Minibinder substitutions against a Carnobacterium tail assembly chaperone

Target sequence: MLELNTGSKTFEVKFNLKALMKVNSEFSNIENGKSNDDGASVAYVQLLTGNDKTLVDVIKLCANPKVSESEVEQAIENYVEGNSDNEEAYKEFFNLIIEEFKNSRFFGKKAKDIQAQMTKQKEMILAQDPQTEKSKEKLDSMEYILTLMKQEK

Starting binder sequence: DREREREREREAERIQRELLQLAFGAMIILFNNGGFGPNEDVEDFLQERRDALQEALEEAEANGSFLPIIYFARFVIDELDEAIEALRRARRR

Computed backbone of the complex, before any changes:
């Protein structure tokens, strides 16, 4: 359970079912006016790639009680300054949010599914022709992506 | 001058991150559309994603972005092209 503090109020960051619905509503791809209902997966990828705006937006959507964007930003700033002798405090905070996402019963399945599908893609490339330069480039890319996904914590 | 160099490095990182995000996002769309097989007629939707990704790739290549990210973007473009061609083939008689 993660609790944050703006200095004047506290709020919890909960990756629960209600939060999942909000994240899907906010982040899902829209195809011909219909939601693909993939917003949790989209948000996960953006978090993995270090998207600061997505970090703020996801925390806001998972907050209980409700908070503003500026309150989330202040809470993050307070966390980092509260760990002022740790120069990696922001990166560690970012990873803490990703860890909470992955440990959620509702969000974590999405992260596991993406990793499994990427692993399957790597296996398919290996089965075809692993010795060509193009195949090696594809494998290098898959190893990078899988390493990124496994660098939770 | 030193500040300008740091700003160019931040811009280069932003270009690279944006490419990775677009490529990864497109890959998620491909995963969700019936596990890489033909399904709905979404050709125009995929084409728009493919064109945006190609544009971002060209910018990242010009900037000398990290090769594994370049390779990933190329791989995803190839997968999008295959999906688009499969949709076109399914519609022709």
């Amino acid at each position: 359970m993660l609790e944050l503090n703006t200095g004047s109020k506290t709020f919890e960051v909960k990756f629960n079912l209600k939060a999942l619905m909000k994240v899907n509503s906010e982040f899902s791809n829209i195809e011909n006016g219909k939601s693909n209902d993939d917003g949790a997966s989209v948000a996960y990828v953006q978090l993995l790639t270090g998207n600061d705006k997505t970090l703020v937006d996801v925390i806001k959507l998972c907050a209980n009680p409700k908070v503003s964007e500026s309150e989330v930003e202040q809470a993050i700033e307070n966390y980092v300054e509260g760990n002022s002798d740790n120069e990696e405090a922001y990166k560690e905070f970012f990873n803490l949010i990703i860890e909470e996402f992955k440990n959620s019963r509702f969000f974590g399945k999405k992260a596991k599914d993406i990793q499994a599908q990427m692993t399957k893609q790597k296996e398919m490339i290996l089965a075809q022709d692993p010795q060509t330069e193009k195949s090696k480039e594809k494998l290098d890319s898959m190893e990078y992506i899988l390493t990124l996904m496994k660098q939770e914590k | 001058d030193r500040e300008r160099e740091r700003e160019r490095e931040r811009e280069a990182e932003r270009i690279q991150r944006e490419l990775l995000q677009l490529a990864f996002g497109a890959m998620i769309i491909l995963f969700n559309n019936g596990g890489f097989g033909p399904n709905e007629d979404v050709e125009d939707f995929l084409q728009e994603r493919r064109d945006a990704l190609q544009e971002a790739l060209e910018e990242a290549e010009a900037n000398g972005s990290f090769l594994p990210i370049i390779y990933f973007a190329r791989f995803v473009i190839d997968e999008l092209d295959e999906a688009i061609e499969a949709l076109r083939r399914a519609r022709r008689r």

The site on this tail assembly chaperone is mostly helical. The target's Val45, Ile114, Met118, Met142, Ile145 and Met149 offer nonpolar surface, alongside polar Gln46 and Gln121 and loop residues such as Asn29, Glu31 and Asn51. The 93-residue binder meets it mainly with helices 1 and 3, while helix 2 reaches the loop around Glu31.

The structures here are computed, and every binding outcome is a prediction drawn from a modeled interface, not a measurement. Each design modifies the best binder so far, called the incumbent, and is compared with it.

Design 1 is Gln21Gly. In binder helix 1, Gln21 rests against the target's Gln46 and hydrogen-bonds to its Asn51. The variant is predicted to perform far worse than the incumbent. No reliable bound structure emerges. Glycine has no side chain to make these contacts and tends to loosen helices, and either effect could contribute.

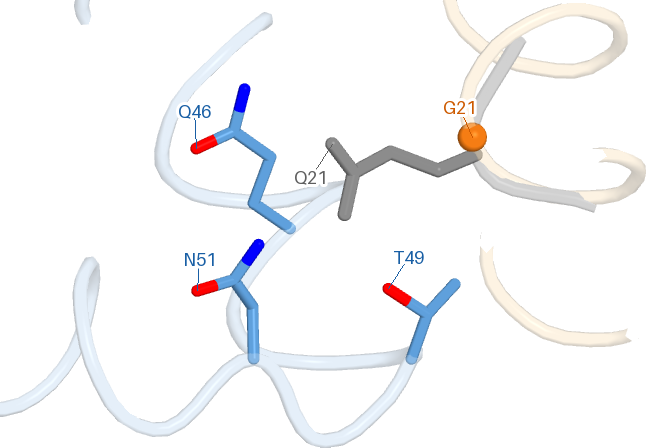
Gln21Gly laid onto the incumbent's pose near target Gln46, Thr49 and Asn51, with the old side chain gray, the new residue orange and target residues blue. In every panel, a dashed line is a polar contact in that particular model; a bond that most other predictions lack is treated as absent in the text.

Design 2 is Phe75Ile. Phe75, in binder helix 3, lies against the target's Gln121, Ile125, Lys138 and Met142. The substitution is likely a large setback. The model cannot place the binder with confidence. Isoleucine is also hydrophobic, but it is shorter and branches near the backbone, so the reach and flat face of the ring probably matter.

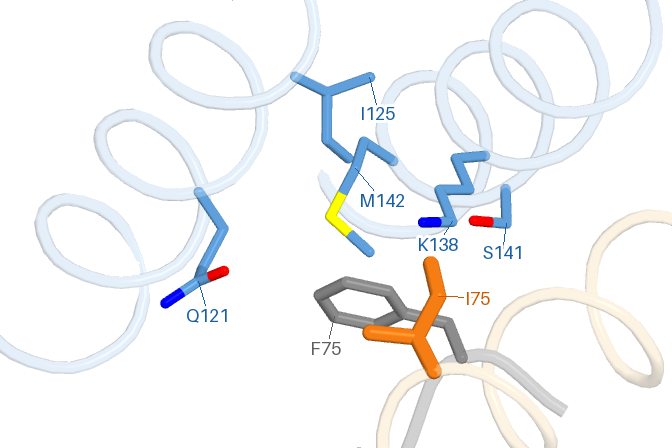
Phe75Ile with target Gln121, Ile125, Lys138 and Met142.

Design 3 is Phe45Trp + Phe66Tyr + Ile69Val + Phe72His. Phe45 in helix 2 touches the target's Asn29 and Glu31, while loop residue Phe66 and helix 3 residue Ile69 both meet its Tyr144. Phe72, also in helix 3, sits against target Met118, Ser141, Met142 and Ile145. Predicted affinity falls far below the incumbent's. The binding mode is left uncertain. A polar histidine on that largely nonpolar patch is a plausible cause, though it is not tested alone.

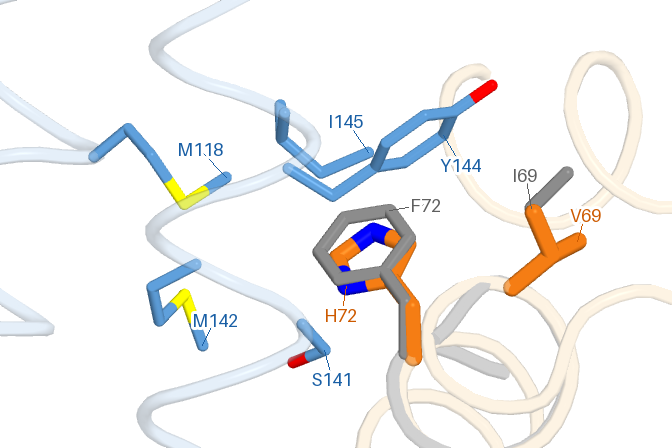
Phe72His and Ile69Val with target Met118, Met142, Tyr144 and Ile145.

Design 4 is Gln21Gly + Phe24Leu + Arg49His + Val76Thr. Gln21 again gives up target Gln46 and Asn51, and Phe24 in helix 1 covers target Val45, Leu48, Ile114, Met118, Ile145 and Met149. Arg49 in helix 2 hydrogen-bonds to the target's Asn29, and Val76 in helix 3 has no lasting contact. The result is essentially no change in predicted binding, and the incumbent stays.

Gly21 only grazes target Thr49, Leu24 keeps just Val45, and His49 and Thr76 make no stable contact. Elsewhere, binder Met27 picks up target Met118, while binder Ile28 and Asn32 reach target Asp38, the latter through a hydrogen bond. These gains may offset the losses, but they do not clearly explain why Gly21 is tolerated here and so costly alone.

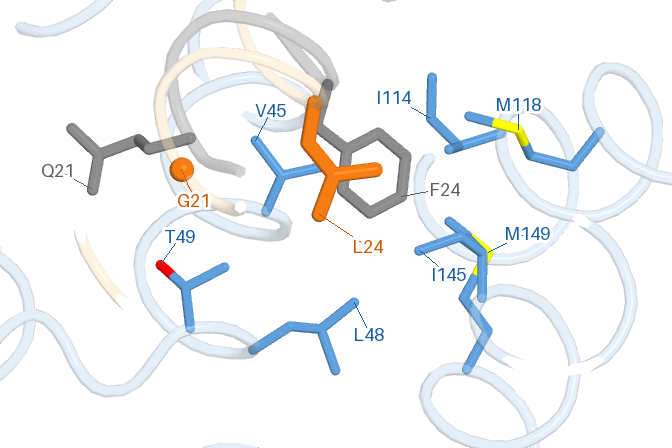
Phe24Leu and Gln21Gly with target Val45, Thr49, Met118, Ile145 and Met149.

Design 5 is Met27Asn. Met27, in binder helix 1, leans on the target's Gln121. In the model, the variant performs worse than the incumbent. Asn27 forms a hydrogen bond to Gln121, but binder Phe31 loses its packing on target Met118. The new bond apparently does not repay the loss of nonpolar contact, perhaps because both amides could already bond to water.

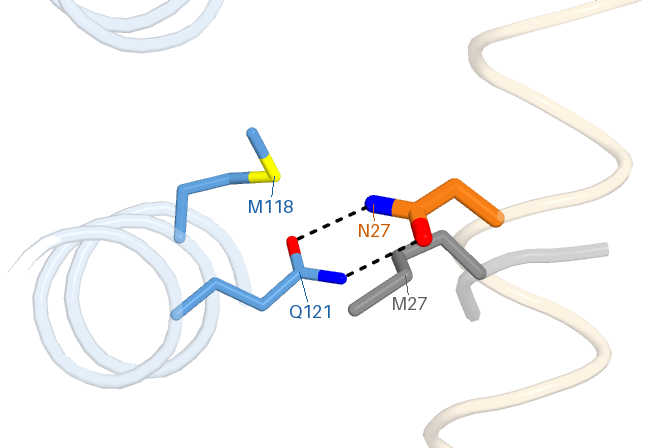
Met27Asn with target Met118 and Gln121.

Design 6 is Arg17Asn + Phe36Tyr + Phe45Lys + Phe75Glu. Arg17 in helix 1 touches the target's Thr49 and Gly50, and loop residue Phe36 has no persistent contact. Phe45 covers target Asn29 and Glu31, and Phe75 the patch around target Ile125 and Met142. The combination is likely a major setback. No dependable complex is obtained. Glutamate could in principle pair with target Lys138, but it also puts a charge against nonpolar side chains, which may be part of the cost.

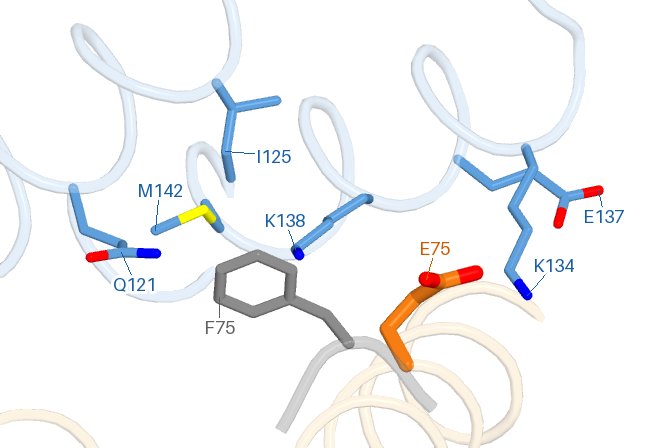
Phe75Glu with target Gln121, Ile125, Lys138 and Met142.

Design 7 is Ile28Val + Ile29Val + Phe31Ser + Phe66Leu. In helix 1, Ile28 contacts the target's Ser41, Val45 and Ile114, Ile29 its Asn29, and Phe31 its Gln117 and Met118. Phe66 rests on target Tyr144. Computed affinity is greatly diminished relative to the incumbent. The binder finds no well-defined position. Every substitution shrinks a contacting side chain, so the accumulated loss of packing is a reasonable explanation.

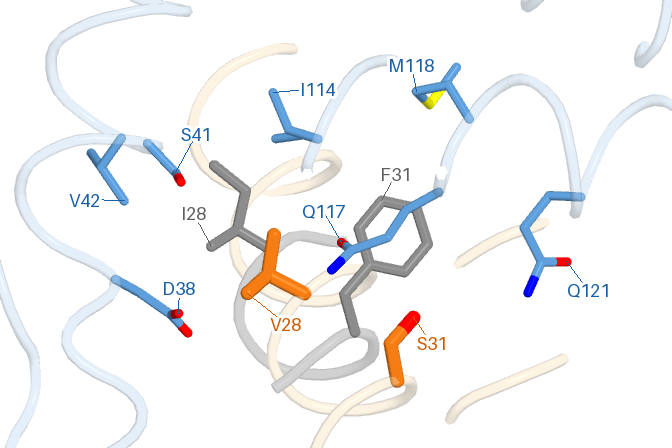
Phe31Ser and Ile28Val with target Ser41, Ile114, Gln117 and Met118.

Design 8 is Phe24Lys + Ile28Thr + Arg49Tyr + Pro68Ala. Phe24 and Ile28 share the target's Val45 and Ile114, Arg49 bonds to its Asn29, and Pro68 in helix 3 touches its Tyr144. The prediction is a much worse binder. The model settles on no trustworthy arrangement. Burying a lysine charge is one suspect, since nonpolar leucine at position 24 is tolerated in design 4, but both come with other substitutions.

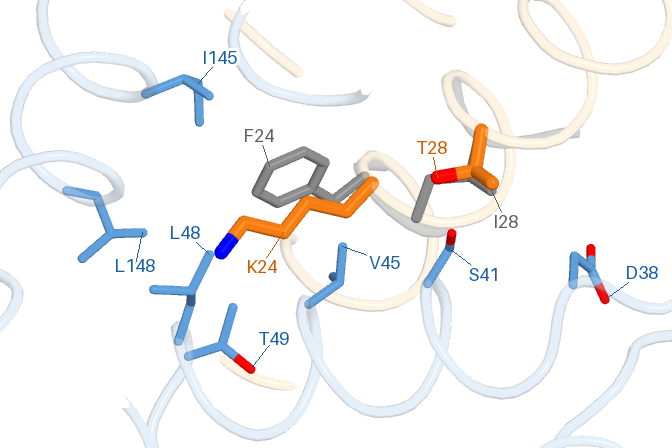
Phe24Lys and Ile28Thr laid onto the incumbent's pose near target Ser41, Val45, Leu48 and Ile145.

Design 9 is Gln21Asn, which shortens the side chain that reaches the target's Gln46 and Asn51. The variant is predicted to perform worse than the incumbent. Asn21 merely brushes target Gln46, Thr49 and Asn51. Binder Phe24 loses target Met118, and binder Met27 moves from target Gln121 to Met118. The amide seems to need glutamine's extra carbon to bond with Asn51.

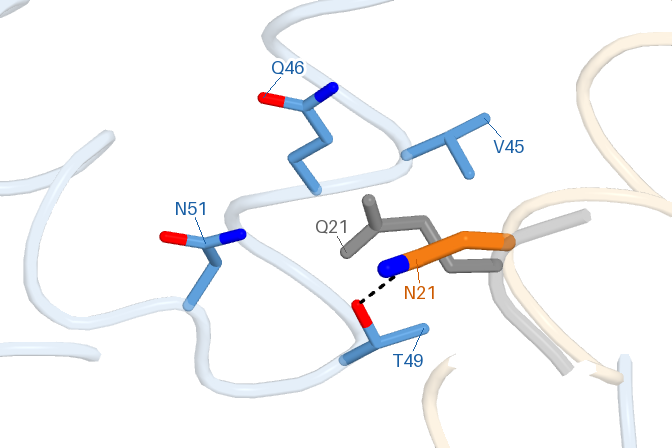
Gln21Asn with target Gln46, Thr49 and Asn51.

Design 10 is Gln21Thr, which puts a small hydroxyl side chain in place of the same link to target Gln46 and Asn51. This is likely a setback. Thr21 hydrogen-bonds to target Thr49 instead. Binder Phe24 trades target Met118 for Thr49, Met27 trades Gln121 for Met118, and Ile28 trades Ile114 for Asp38. Helix 1 appears to sit differently, and the nearer bond evidently does not replace what glutamine supplies in this background.

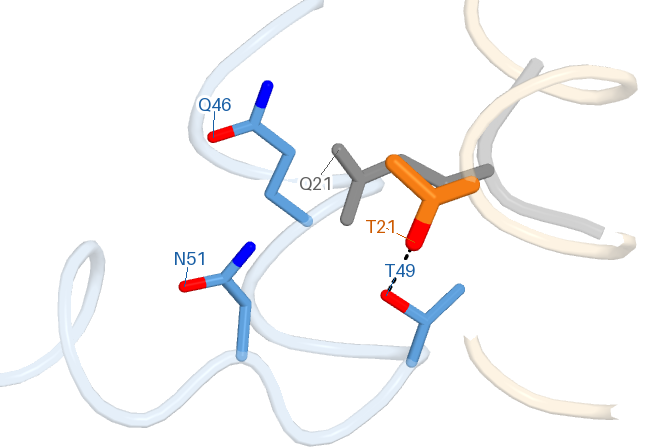
Gln21Thr with target Gln46, Thr49 and Asn51.

Design 11 is Arg17Tyr + Phe36Leu + Asp41Gln + Phe45Thr. Arg17 meets the target's Thr49 and Gly50, and Phe36 has no regular partner. In helix 2, Asp41 skims target Asn32 and Phe45 lies on target Asn29 and Glu31. Predicted affinity drops below the incumbent's.

Tyr17, Gln41 and Thr45 only lightly touch target Thr49, Asn32 and Glu31 respectively, and Leu36 remains unengaged. Binder Phe24, Met27 and Ile28 swap partners as in design 10. Thinner packing at positions 17 and 45 may be responsible, though their effects cannot be separated.

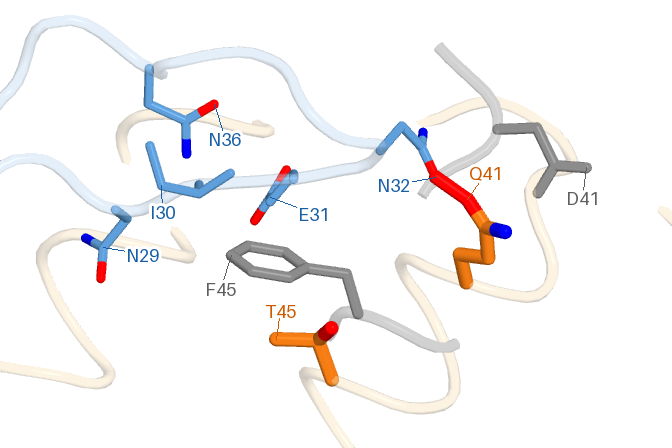
Phe45Thr and Asp41Gln with target Asn29, Glu31 and Asn32.

Design 12 is Val42His. Val42, in binder helix 2, sits against the target's Glu31. The prediction is a better binder, which becomes the incumbent, so His42 is carried forward. Histidine keeps the packing on Glu31 and adds a hydrogen bond to it. Its ring can donate a bond to a carboxylate, which valine cannot, and this probably accounts for the gain.

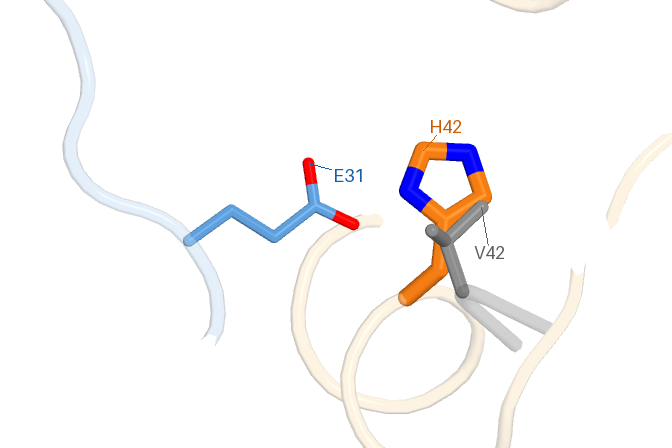
Val42His with target Glu31.

Design 13 is Gln21Asn + Ile28Tyr + Phe45Ile + Phe75Met. In the new incumbent, Gln21 contacts the target's Gln46 and hydrogen-bonds to its Thr49 and Asn51. Ile28 meets target Ser41, Val45 and Ile114, Phe45 meets Asn29 and Glu31, and Phe75 meets Lys138 and Met142. The variant is expected to perform far worse than the incumbent. Its placement on the target is unresolved. Asn21 is already unfavorable alone, and crowding by Tyr28 or the loss of the aromatic rings could add to the penalty.

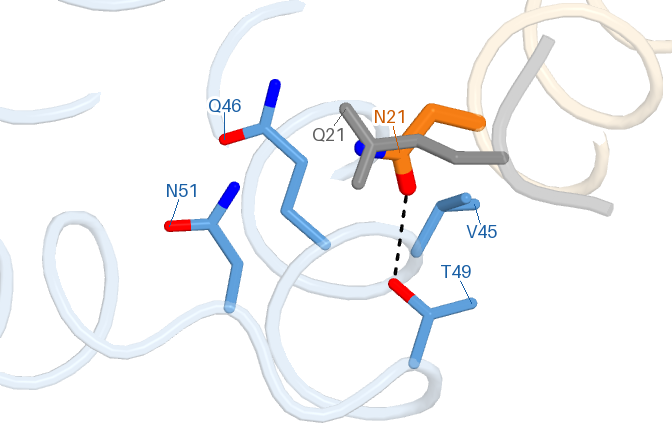
Gln21Asn with target Val45, Gln46, Thr49 and Asn51.

Design 14 is Ile28Lys + Phe36Leu + Tyr71Phe + Phe75His. Ile28 lies by the target's Val45 and Ile114, and Phe36 has no consistent contact. In helix 3, Tyr71 touches target Glu137, and Phe75 touches Lys138 and Met142. The set is likely a severe setback. No convincing bound model results. A charge at position 28 and a smaller, more polar ring at 75 could each disrupt nonpolar packing.

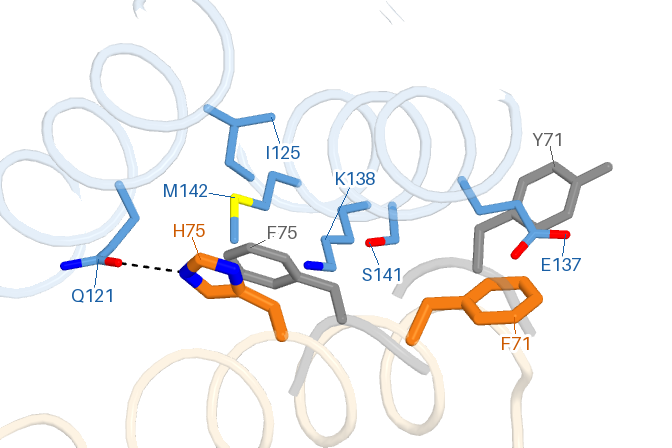
Phe75His and Tyr71Phe with target Ile125, Glu137, Lys138 and Met142.

Design 15 is Gly25Asn + Asp41Ser + Ile69Val + Phe75Tyr. Gly25 in helix 1 grazes the target's Val45, Asp41 rests on its Asn32, Ile69 on its Tyr144, and Phe75 on its Lys138 and Met142. Predicted affinity improves over the incumbent, and all four substitutions are kept.

Asn25 hydrogen-bonds to target Asn29, Ser41 has only slight contact with Asn32, and Val69 stays on Tyr144. Tyr75 packs against target Ile125, Lys138 and Met142 and hydrogen-bonds to Gln121. Binder Arg17 gains contacts with target Gly50 and Asn51, including a bond to the Gly50 backbone, while binder Phe24 loses target Leu48. Unlike the other replacements at 75, tyrosine preserves the six-membered ring, and it adds a hydroxyl. This and the Asn25 bond are plausible contributors, but neither is isolated.

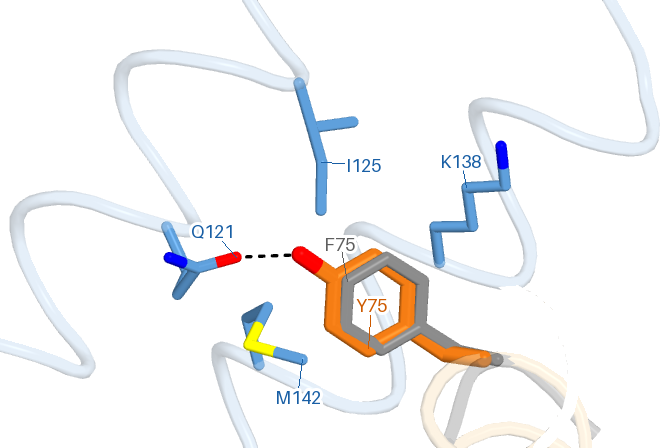
Phe75Tyr with target Gln121, Ile125, Lys138 and Met142.

Design 15 is the best overall, carrying Gly25Asn + Asp41Ser + Val42His + Ile69Val + Phe75Tyr. Its interface is modeled with confidence, and it is predicted to bind far better than the starting design.

Final binder sequence: DREREREREREAERIQRELLQLAFNAMIILFNNGGFGPNESHEDFLQERRDALQEALEEAEANGSFLPVIYFARYVIDELDEAIEALRRARRR

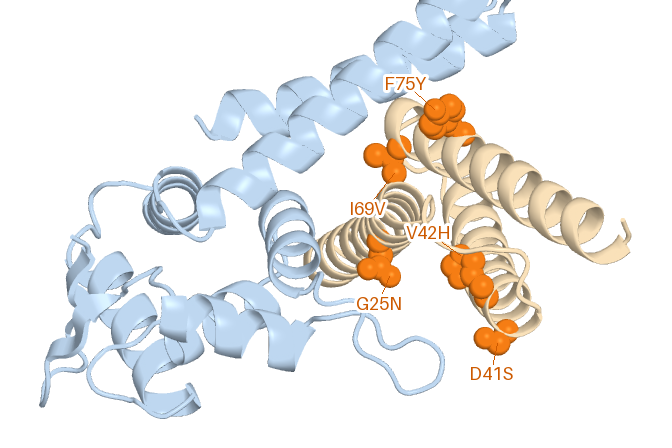
The final complex, with the target pale blue, the binder pale orange and the side chains that differ from the start as orange spheres.

The predictions favor a nonpolar center with hydrogen bonds around it. Binder Phe24, Met27, Ile28, Phe31 and Phe72 cover the target surface around Val45, Met118, Met142 and Ile145, while Phe66, Pro68 and Val69 gather on target Tyr144. Most of these are tested only in combination, so their individual importance is uncertain. Position 75 appears to want a full-size aromatic ring, with tyrosine also able to bond to target Gln121.

Among the polar contacts, the clearest predicted preferences are glutamine at binder position 21, long enough to reach target Asn51, and histidine at 42, donating to target Glu31. The best design also pairs binder Arg17 with the backbone of target Thr49 and Gly50, Asn25 with target Asn29, and Asp78 with target Lys134 in a salt bridge. The predictions generally discourage shortening Gln21, putting charged or polar residues in the nonpolar center, shrinking several packing residues together, and giving up packing to gain a hydrogen bond.